The target was an RNA-binding S4 domain-containing protein from Actinomycetes, possibly one domain of a longer chain. Its site combined short stretches of strand with neighbouring loops, and the binder was an antibody Fv.

Target sequence: MAAEHEHTGGTVRVDSWIWCVRLTKSRSQAATACRAGHVKVNGERVKPAQAVKVGDEVRLLHAGRERVVVVSRLLAKRVGAPVAVEAYVDNSPPPPPRTDVLAMGLRDRGTGRPTKRDRRELERLHGRSRG

Starting design: VH: EVQLVESGGGLIQPGGSLRLSCAASGLTDYRDLLSWVRQAPGKGLEWVSVIKSTSFISYADSVKGRFTISRDNSKNTLYLQMNSLRAEDTAVYYCARKGWGFDSWGQGTLVTVSS VL: DIQMTQSPSSLSASVGDRVTITCQASQDIDNNLNWYQQKPGKAPKLLIYDASKLQTGVPSRFSGSGSGTDFTFTISSLQPEDIATYYCQQDVSIPFTFGQGTRLEIK

Co-folded model of the target and the binder:
Amino acid sequence: MAAEHEHTGGTVRVDSWIWCVRLTKSRSQAATACRAGHVKVNGERVKPAQAVKVGDEVRLLHAGRERVVVVSRLLAKRVGAPVAVEAYVDNSPPPPPRTDVLAMGLRDRGTGRPTKRDRRELERLHGRSRG
Amino acid sequence: EVQLVESGGGLIQPGGSLRLSCAASGLTDYRDLLSWVRQAPGKGLEWVSVIKSTSFISYADSVKGRFTISRDNSKNTLYLQMNSLRAEDTAVYYCARKGWGFDSWGQGTLVTVSS
Amino acid sequence: DIQMTQSPSSLSASVGDRVTITCQASQDIDNNLNWYQQKPGKAPKLLIYDASKLQTGVPSRFSGSGSGTDFTFTISSLQPEDIATYYCQQDVSIPFTFGQGTRLEIK
């Protein structure tokens, strides 16, 4: 009884919608994310062809970032950024810190252990960088 | 089976406040989209507000700034706080669950705003 | 906002008749259209979603068709229990909007 996850009313596929609202640079990237299990709709892994409706929560892991958005408008064409941000409510967690910038200063790292603040931040990001 | 039961309607003067409740049961998870839809006597249906968990809330323009939708997941209860009520808010207020359409409805509760 | 316009506003028909109600959207909504039945004194009931898909438990005499801006709801053989007001509703964008309704009576 898996028919619930396939909505053939087909206004917008989840891979197309992700691309239309500019969460990926191409539709192919969105489709690849779906097949890799990096897209969930309402908590469930979906195929690229899964249709979305207003109120669906789309969770996307892409380009080192988790996006969590709720569909507020269905779009059939890719739109500019001002229109795209109006088509969803953005509940995404903040992007991860840029540890690569800190790595360029590695000579400072060798003089001391990470601060308590640094350790707390790395532990908070633990699943993202290792998982 | 989803069941929705509204309460809290009544007679109130213009400018007053009233809180509607919708007791929900049979929801499969807390991510279900819940809504208020109203119907003025002898008139058609008007969508009022929607909530999906705490992360998605929207209102019709006619009620923005006056009505607040909220949800208490521990009690499986949806609320509509209505402030600064006006005569045109007089309606039967329905609680509804949205799937592919509004596929479950309560019986409605009447709100009358009159001097 | 997307405006939904139903036609006719009311009609009378005999048992056994084919009944047709139309709904027009002010902009392209693809197939994101739902139809509801509301009997007197009762809450609305979803009959059709996505323009043409029958909700579970709804009799097969009810059907819907259309896409884009023009939609049709049909009762193939009217029954006495079909006395109701029927509403279309777009499901493409918040705010969700309903047609003004069509009151159906039995002659």
């Amino acid at each position: 009884m898996a028919a619930e996850h396939e909505h053939t009313g087909g206004t917008v596929r989840v891979d197309s919608w992700i691309w239309c609202v500019r969460l990926t640079k191409s539709r192919s990237q969105a489709a690849t994310a779906c097949r890799a299990g990096h897209v969930k709709v309402n908590g469930e892994r979906v195929k690229p062809a899964q249709a979305v409706k207003v109120g669906d929560e789309v969770r996307l892991l892409h380009a080192g970032r988790e996006r969590v958005v709720v569909v507020s408008r269905l779009l059939a064409k890719r739109v500019g950024a001002p229109v795209a941000v109006e088509a969803y409510v953005d509940n995404s967690p903040p992007p991860p810190p840029r540890t690569d910038v800190l790595a360029m200063g590695l000579r400072d790292r060798g003089t001391g252990r990470p601060t308590k603040r640094d350790r707390r931040e790395l532990e908070r990001l633990h699943g993202r960088s290792r998982g | 089976e989803v069941q929705l039961v509204e309460s809290g309607g009544g007679l109130i003067q213009p400018g007053g406040s009233l809180r509607l409740s919708c007791a929900a049961s049979g929801l499969t998870d807390y991510r279900d989209l819940l809504s208020w839809v109203r119907q003025a006597p002898g008139k058609g249906l008007e969508w009022v507000s929607v909530i999906k968990s705490t992360s998605f809330i929207s209102y019709a323009d006619s009620v923005k700034g006056r009505f607040t939708i909220s949800r208490d997941n521990s009690k499986n209860t949806l609320y509509l706080q209505m402030n600064s009520l006006r005569a045109e808010d007089t309606a039967v207020y329905y609680c509804a669950r949205k799937g592919w359409g509004f596929d479950s409805w309560g019986q409605g509760t009447l709100v009358t705003v009159s001097s | 906002d997307i405006q939904m316009t139903q036609s006719p506003s009311s009609l009378s028909a005999s048992v056994g008749d084919r009944v047709t109600i139309t709904c027009q959207a002010s902009q392209d909504i693809d197939n994101n259209l739902n139809w509801y039945q509301q009997k007197p004194g009762k809450a609305p009931k979803l009959l059709i979603y996505d323009a043409s898909k029958l909700q579970t438990g709804v009799p097969s005499r009810f059907s819907g068709s259309g896409s884009g801006t023009d939609f049709t709801f049909t009762i193939s053989s009217l029954q006495p229990e079909d006395i109701a007001t029927y509403y279309c509703q777009q499901d493409v964008s918040i705010p969700f909007t309903f047609g003004q309704g069509t009151r159906l009576e039995i002659k």

Below, H: and L: mark the binder's heavy and light chains, and target residues have no prefix. Numbering runs sequentially along each chain, without an antibody numbering scheme. All structures and binding effects were computed, not measured.

At the start, CDR-H2 lay against G55, V70, S72 and V89, while CDR-L3 ran alongside S72, R73 and L74 and reached V54. Each candidate was built on the best design so far, called the template, and compared with it.

The first candidate carried L:S93F, replacing a small CDR-L3 serine that rested against R73. Once this change was made, the predicted interaction was severely undermined. No reliable binding pose emerged. The serine sat between two residues that made backbone hydrogen bonds to the target, so a bulky ring may have crowded that close approach.

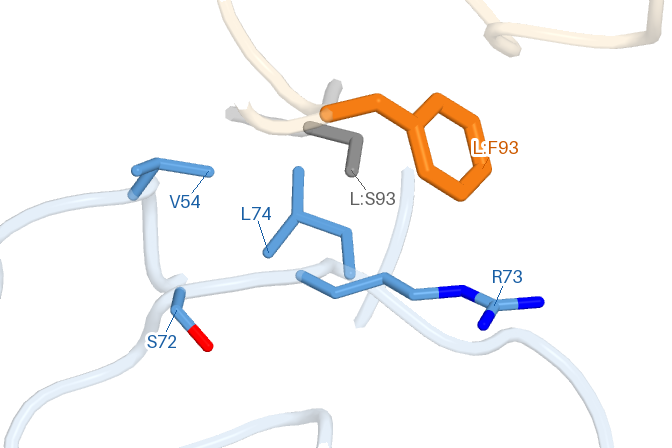
L:S93F laid onto the template's pose near V54, S72, R73 and L74, with the old side chain gray, the new one orange and target residues blue. Each close-up shows one of several predicted models, with close polar atoms joined by dashes; the text counts only contacts that most of the models share.

L:I94M and L:F96Y came together in CDR-L3. Both original side chains touched V54, and L:I94 also made a backbone hydrogen bond with S72. Bearing these substitutions, the binder was predicted to bind far less strongly. Its placement was uncertain. A flexible methionine or an added hydroxyl might have disturbed the fit around V54, but their effects could not be separated.

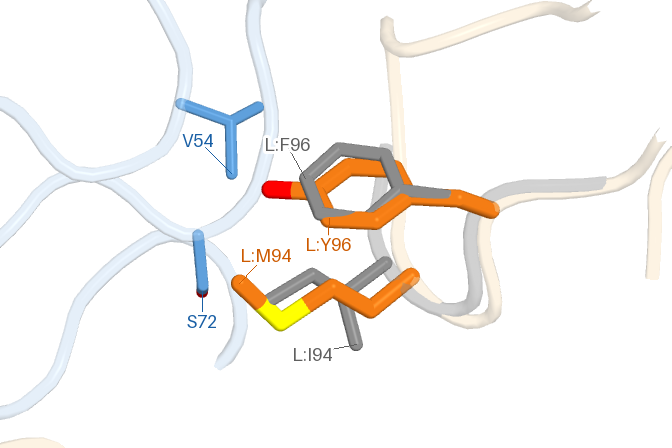
L:I94M and L:F96Y laid onto the template's pose, with V54 and S72.

Next, H:F56L shrank a CDR-H2 side chain that covered G55, V70, S72 and V89, while L:D50F replaced a CDR-L2 aspartate that grazed G9. In the calculations, the pair appeared to compromise binding badly. There was no dependable pose to inspect. Leucine may have covered less of the largely nonpolar patch, though the new light-chain ring could also have been responsible.

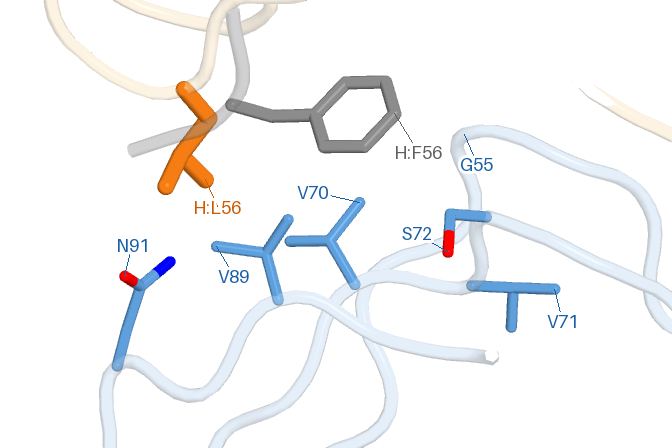
H:F56L laid onto the template's pose, with G55, V70, V71, S72, V89 and N91.

H:W100Q swapped out a CDR-H3 tryptophan that leaned on K53. If tested, this candidate would be expected to come out level with the template, which was kept. Glutamine only brushed K53, and L:N31 lost its packing against G9, but L:D50 gained a salt bridge to K53. The ring seemed dispensable, perhaps because the new charge pair compensated.

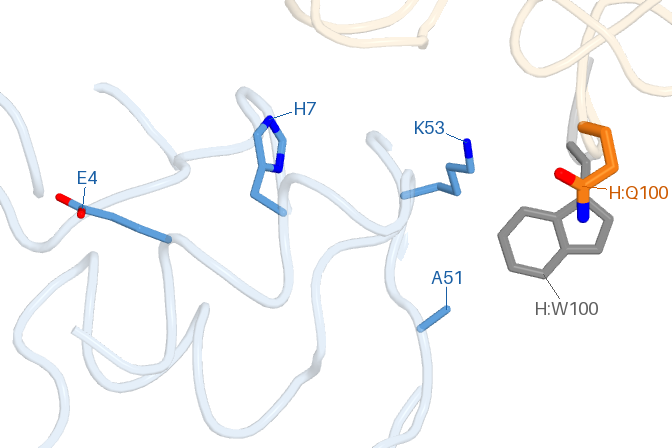
H:W100Q with E4, H7, A51 and K53.

H:L33D put an acid in place of the CDR-H1 leucine lying against G55. With this change, the modelled interaction was greatly weakened. The binder found no convincing position. Glycine exposes a flat stretch of backbone that a nonpolar side chain can cover, whereas a carboxylate there would probably shed water without finding a partner.

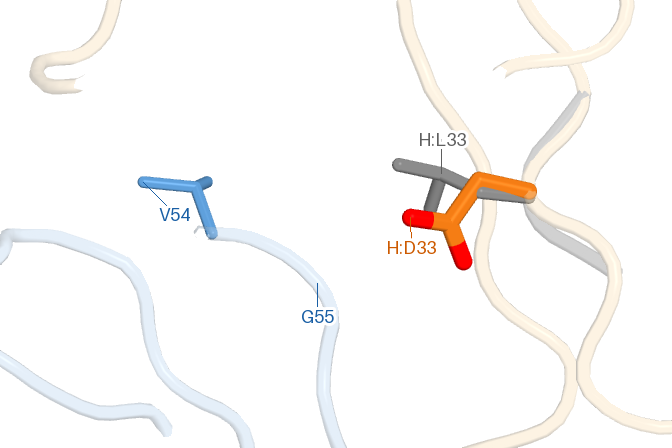
H:L33D laid onto the template's pose, with V54 and G55.

H:S58F enlarged a CDR-H2 serine that had no consistent contact with the target. Carrying it, the binder was predicted to bind more strongly, and this became the template. The new ring settled against S72 and V89. Nearby, H:F56 reached V71 and H:K52 reached V70, though the lysine gave up its hydrogen bond to N42 and its packing against G55. The gain probably came from burying more of the valine-rich strand surface.

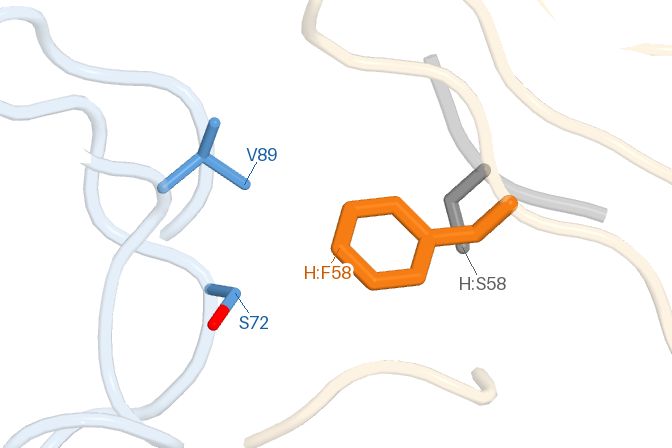
H:S58F with S72 and V89.

L:V92P altered a CDR-L3 valine that touched L74 and shared a backbone hydrogen bond with it. In the model, the change appeared to damage binding heavily. No trustworthy pose was found. Proline lacks an amide hydrogen and restricts the backbone, and either property could have broken the pairing with L74.

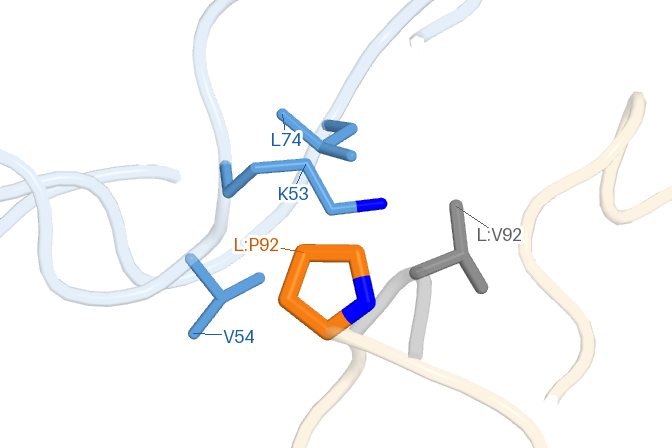
L:V92P laid onto the template's pose, with K53, V54 and L74.

The following candidate combined L:N32E, at a CDR-L1 asparagine hydrogen-bonded to K53, with L:F96V, at the ring touching V54. It would be expected to finish far behind the template in a test. Its pose was unresolved. Glutamate might have been a poor fit despite its complementary charge, or valine might have left a gap beside V54.

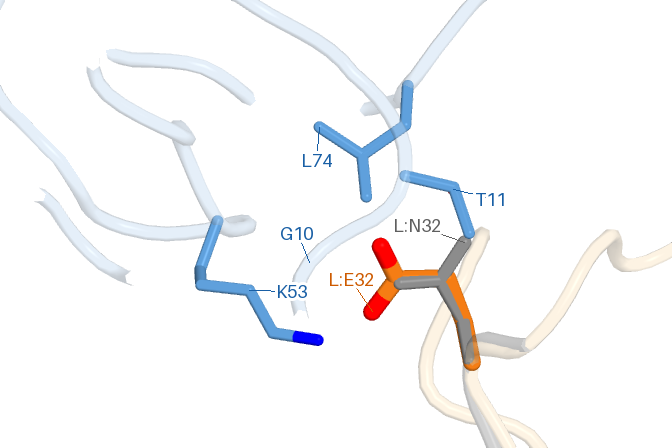
L:N32E laid onto the template's pose, with G10, T11, K53 and L74.

L:D30L replaced a CDR-L1 aspartate that lightly touched V12 and A76. Once it was made, the predicted interaction was strengthened, and the change was carried forward. Leucine nestled against A76. Exchanging a charge for a hydrocarbon likely suited this nonpolar edge of the site.

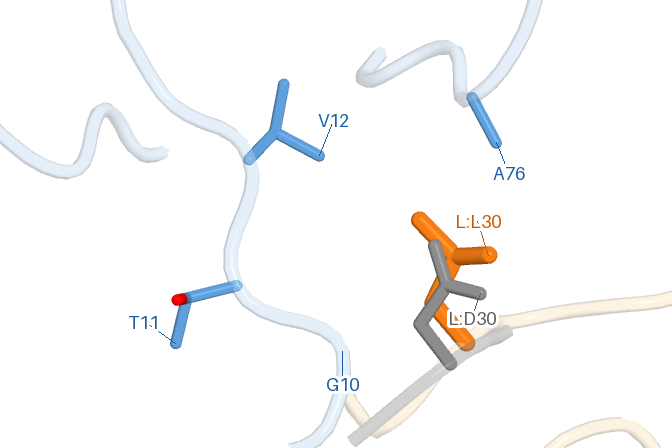
L:D30L with G10, T11, V12 and A76.

L:V92D and L:S93Y changed the neighbours that contacted L74 and R73, respectively. With both substitutions, the binder was computed to bind much less strongly. Aspartate kept the backbone bond to L74 but lost the packing, tyrosine still met R73, and L:I94 lost its backbone bond to S72. A charge beside L74 and another large ring at L:93 were both plausible causes.

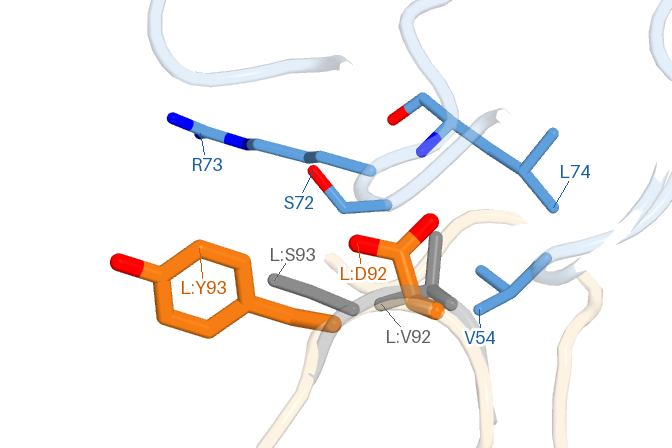
L:V92D and L:S93Y with V54, S72, R73 and L74.

H:F58I replaced the ring resting on V89, and L:D91Y removed a CDR-L3 aspartate that formed a salt bridge with K53. The modelling suggested that together they sharply reduced binding. Isoleucine still touched V89, but tyrosine only skimmed V54, and the pose shifted. H:F56 left V71 and S72, and H:S55 lost its hydrogen bond to N91, although new ones formed from H:K52 to N42 and L:Q27 to R73. Losing the salt bridge may have mattered, but the smaller side chain at H:58 could have contributed.

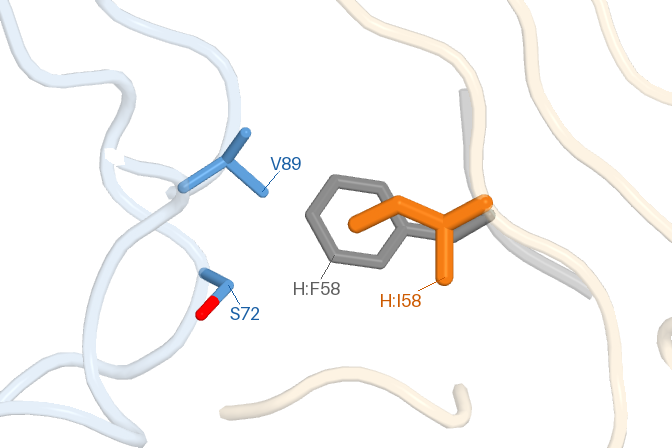
H:F58I with S72 and V89, the template binder laid onto the new pose.

H:K52S shortened a CDR-H2 lysine that touched G55 and V70 and hydrogen-bonded to the G55 backbone, while L:S93G removed the side chain against R73. In a test, this pair would be expected to roughly match the template, so neither change was kept. Both new residues made only faint contact. The pose moved, loosening CDR-H2 from V71, S72 and N91. H:R31 gained hydrogen bonds involving A51 and K53, which perhaps offset those losses despite bringing its positive charge near the lysine's.

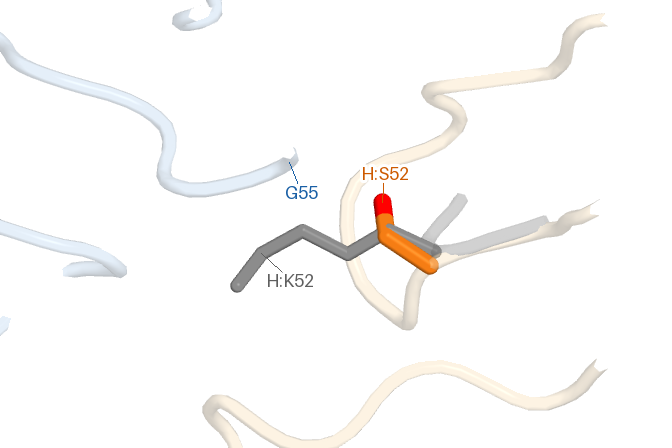
H:K52S with G55, the template binder laid onto the new pose.

H:K98Y replaced a CDR-H3 lysine close to the like charge of K53, and L:V92W enlarged the valine against L74. With these in place, the computed interaction was stronger, and both entered the template. Tryptophan spread across V12, L74, L75 and A76, keeping the backbone pairing and adding a hydrogen bond to the L74 backbone. Tyrosine just grazed V54. As the pose shifted, H:R31 settled against K53 and L:I94 against S72, while L:L30 left A76. Broader nonpolar coverage and relief of charge repulsion could each have helped.

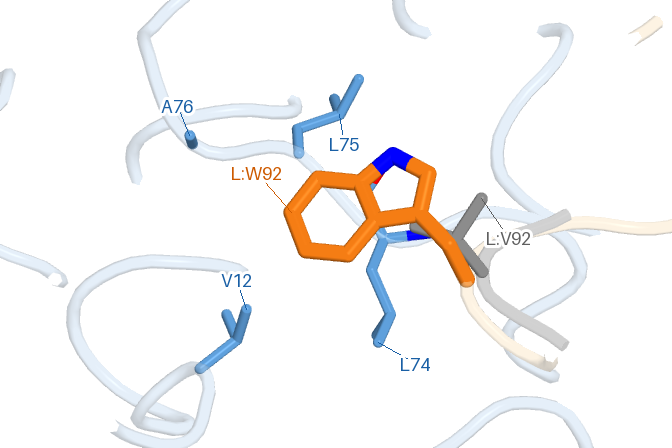
L:V92W with V12, L74, L75 and A76.

H:Y30N removed a CDR-H1 ring lying against N42, and L:N32D made an acid of the asparagine hydrogen-bonded to K53. Bearing both, the binder was predicted to bind less strongly. Aspartate formed a salt bridge with K53, while the new asparagine hardly reached N42. The lost packing may have outweighed the charge pair, or another acid may have been unhelpful where L:D91 already served K53.

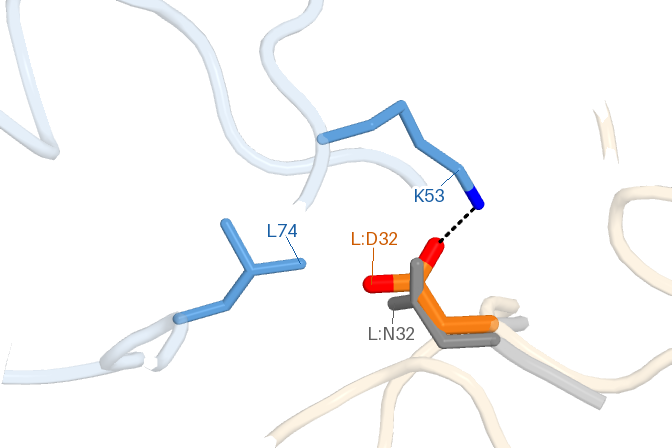
L:N32D with K53 and L74.

H:W100L was paired with L:F96Y, changing the rings that touched K53 and V54, respectively. By the calculations, the combination appeared neutral, and the template stayed. Leucine made no lasting contact, while tyrosine remained against V54. L:N31 gained a hydrogen bond to the G9 backbone, and L:I94 lost its packing against S72. The tolerance for tyrosine cast suspicion on L:I94M in the earlier pairing, although the template had changed since then.

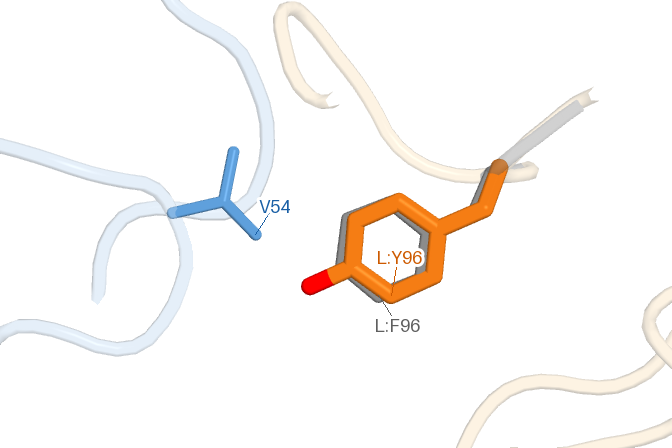
L:F96Y with V54.

H:L33E replaced the leucine against G55 with glutamate. If tested, it would be expected to fall far behind the template. Glutamate scarcely touched V54 and G55, the pose shifted, and H:R31 lost both its packing against K53 and its salt bridge with D56. Together with the aspartate result, this suggested that the position tolerated negative charge poorly at either side-chain length.

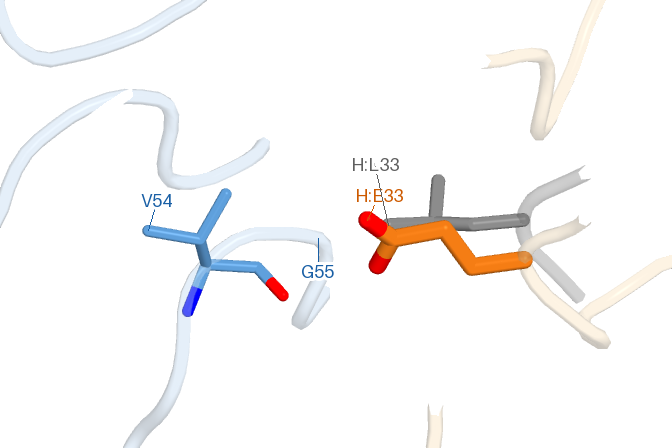
H:L33E with V54 and G55.

The best design overall carried H:S58F, H:K98Y, L:D30L and L:V92W. It was predicted to bind far better than the start, and its interface was modelled with confidence.

Final design: VH: EVQLVESGGGLIQPGGSLRLSCAASGLTDYRDLLSWVRQAPGKGLEWVSVIKSTSFIFYADSVKGRFTISRDNSKNTLYLQMNSLRAEDTAVYYCARYGWGFDSWGQGTLVTVSS VL: DIQMTQSPSSLSASVGDRVTITCQASQDILNNLNWYQQKPGKAPKLLIYDASKLQTGVPSRFSGSGSGTDFTFTISSLQPEDIATYYCQQDWSIPFTFGQGTRLEIK

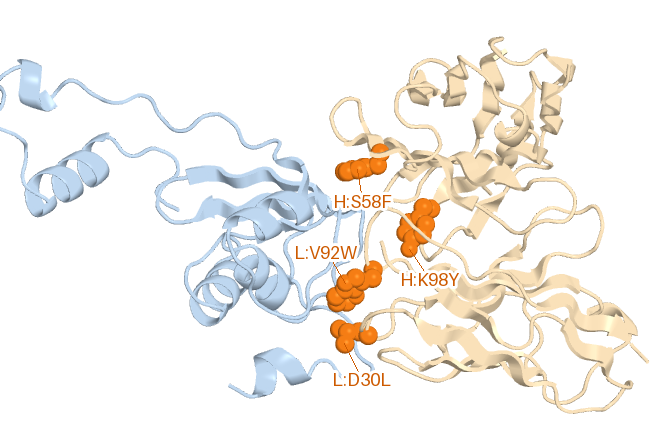
The whole final complex, with the target pale blue, the binder pale orange and side chains that differ from the start as orange spheres.

For this target, the predictions favored covering two largely nonpolar patches. Phenylalanines at H:56 and H:58 lay over the surface around V70, V71, S72 and V89. Tryptophan at L:92 covered V12, L74, L75 and A76, though it was never tried without H:K98Y. Leucine beat aspartate at nearby L:30 and ended up against H7. Between the patches, the best design placed H:L33 against G55, and L:I94 and L:F96 against V54.

The favored polar contacts were backbone hydrogen bonds from L:92 to L74 and L:94 to S72, with a small residue between them at L:93. K53 was met by acids at L:50 and L:91 and an asparagine at L:32, with no lysine at H:98, while H:R31 paired with D56. H:W100 seemed replaceable.

The predictions argued most clearly against acids at H:33, proline at L:92 and a large aromatic at L:93. On the weaker evidence of paired changes, they also discouraged acids at L:32 and L:92, losing L:D50, L:D91 or L:I94, and shrinking the rings at H:30, H:56, H:58 or L:96.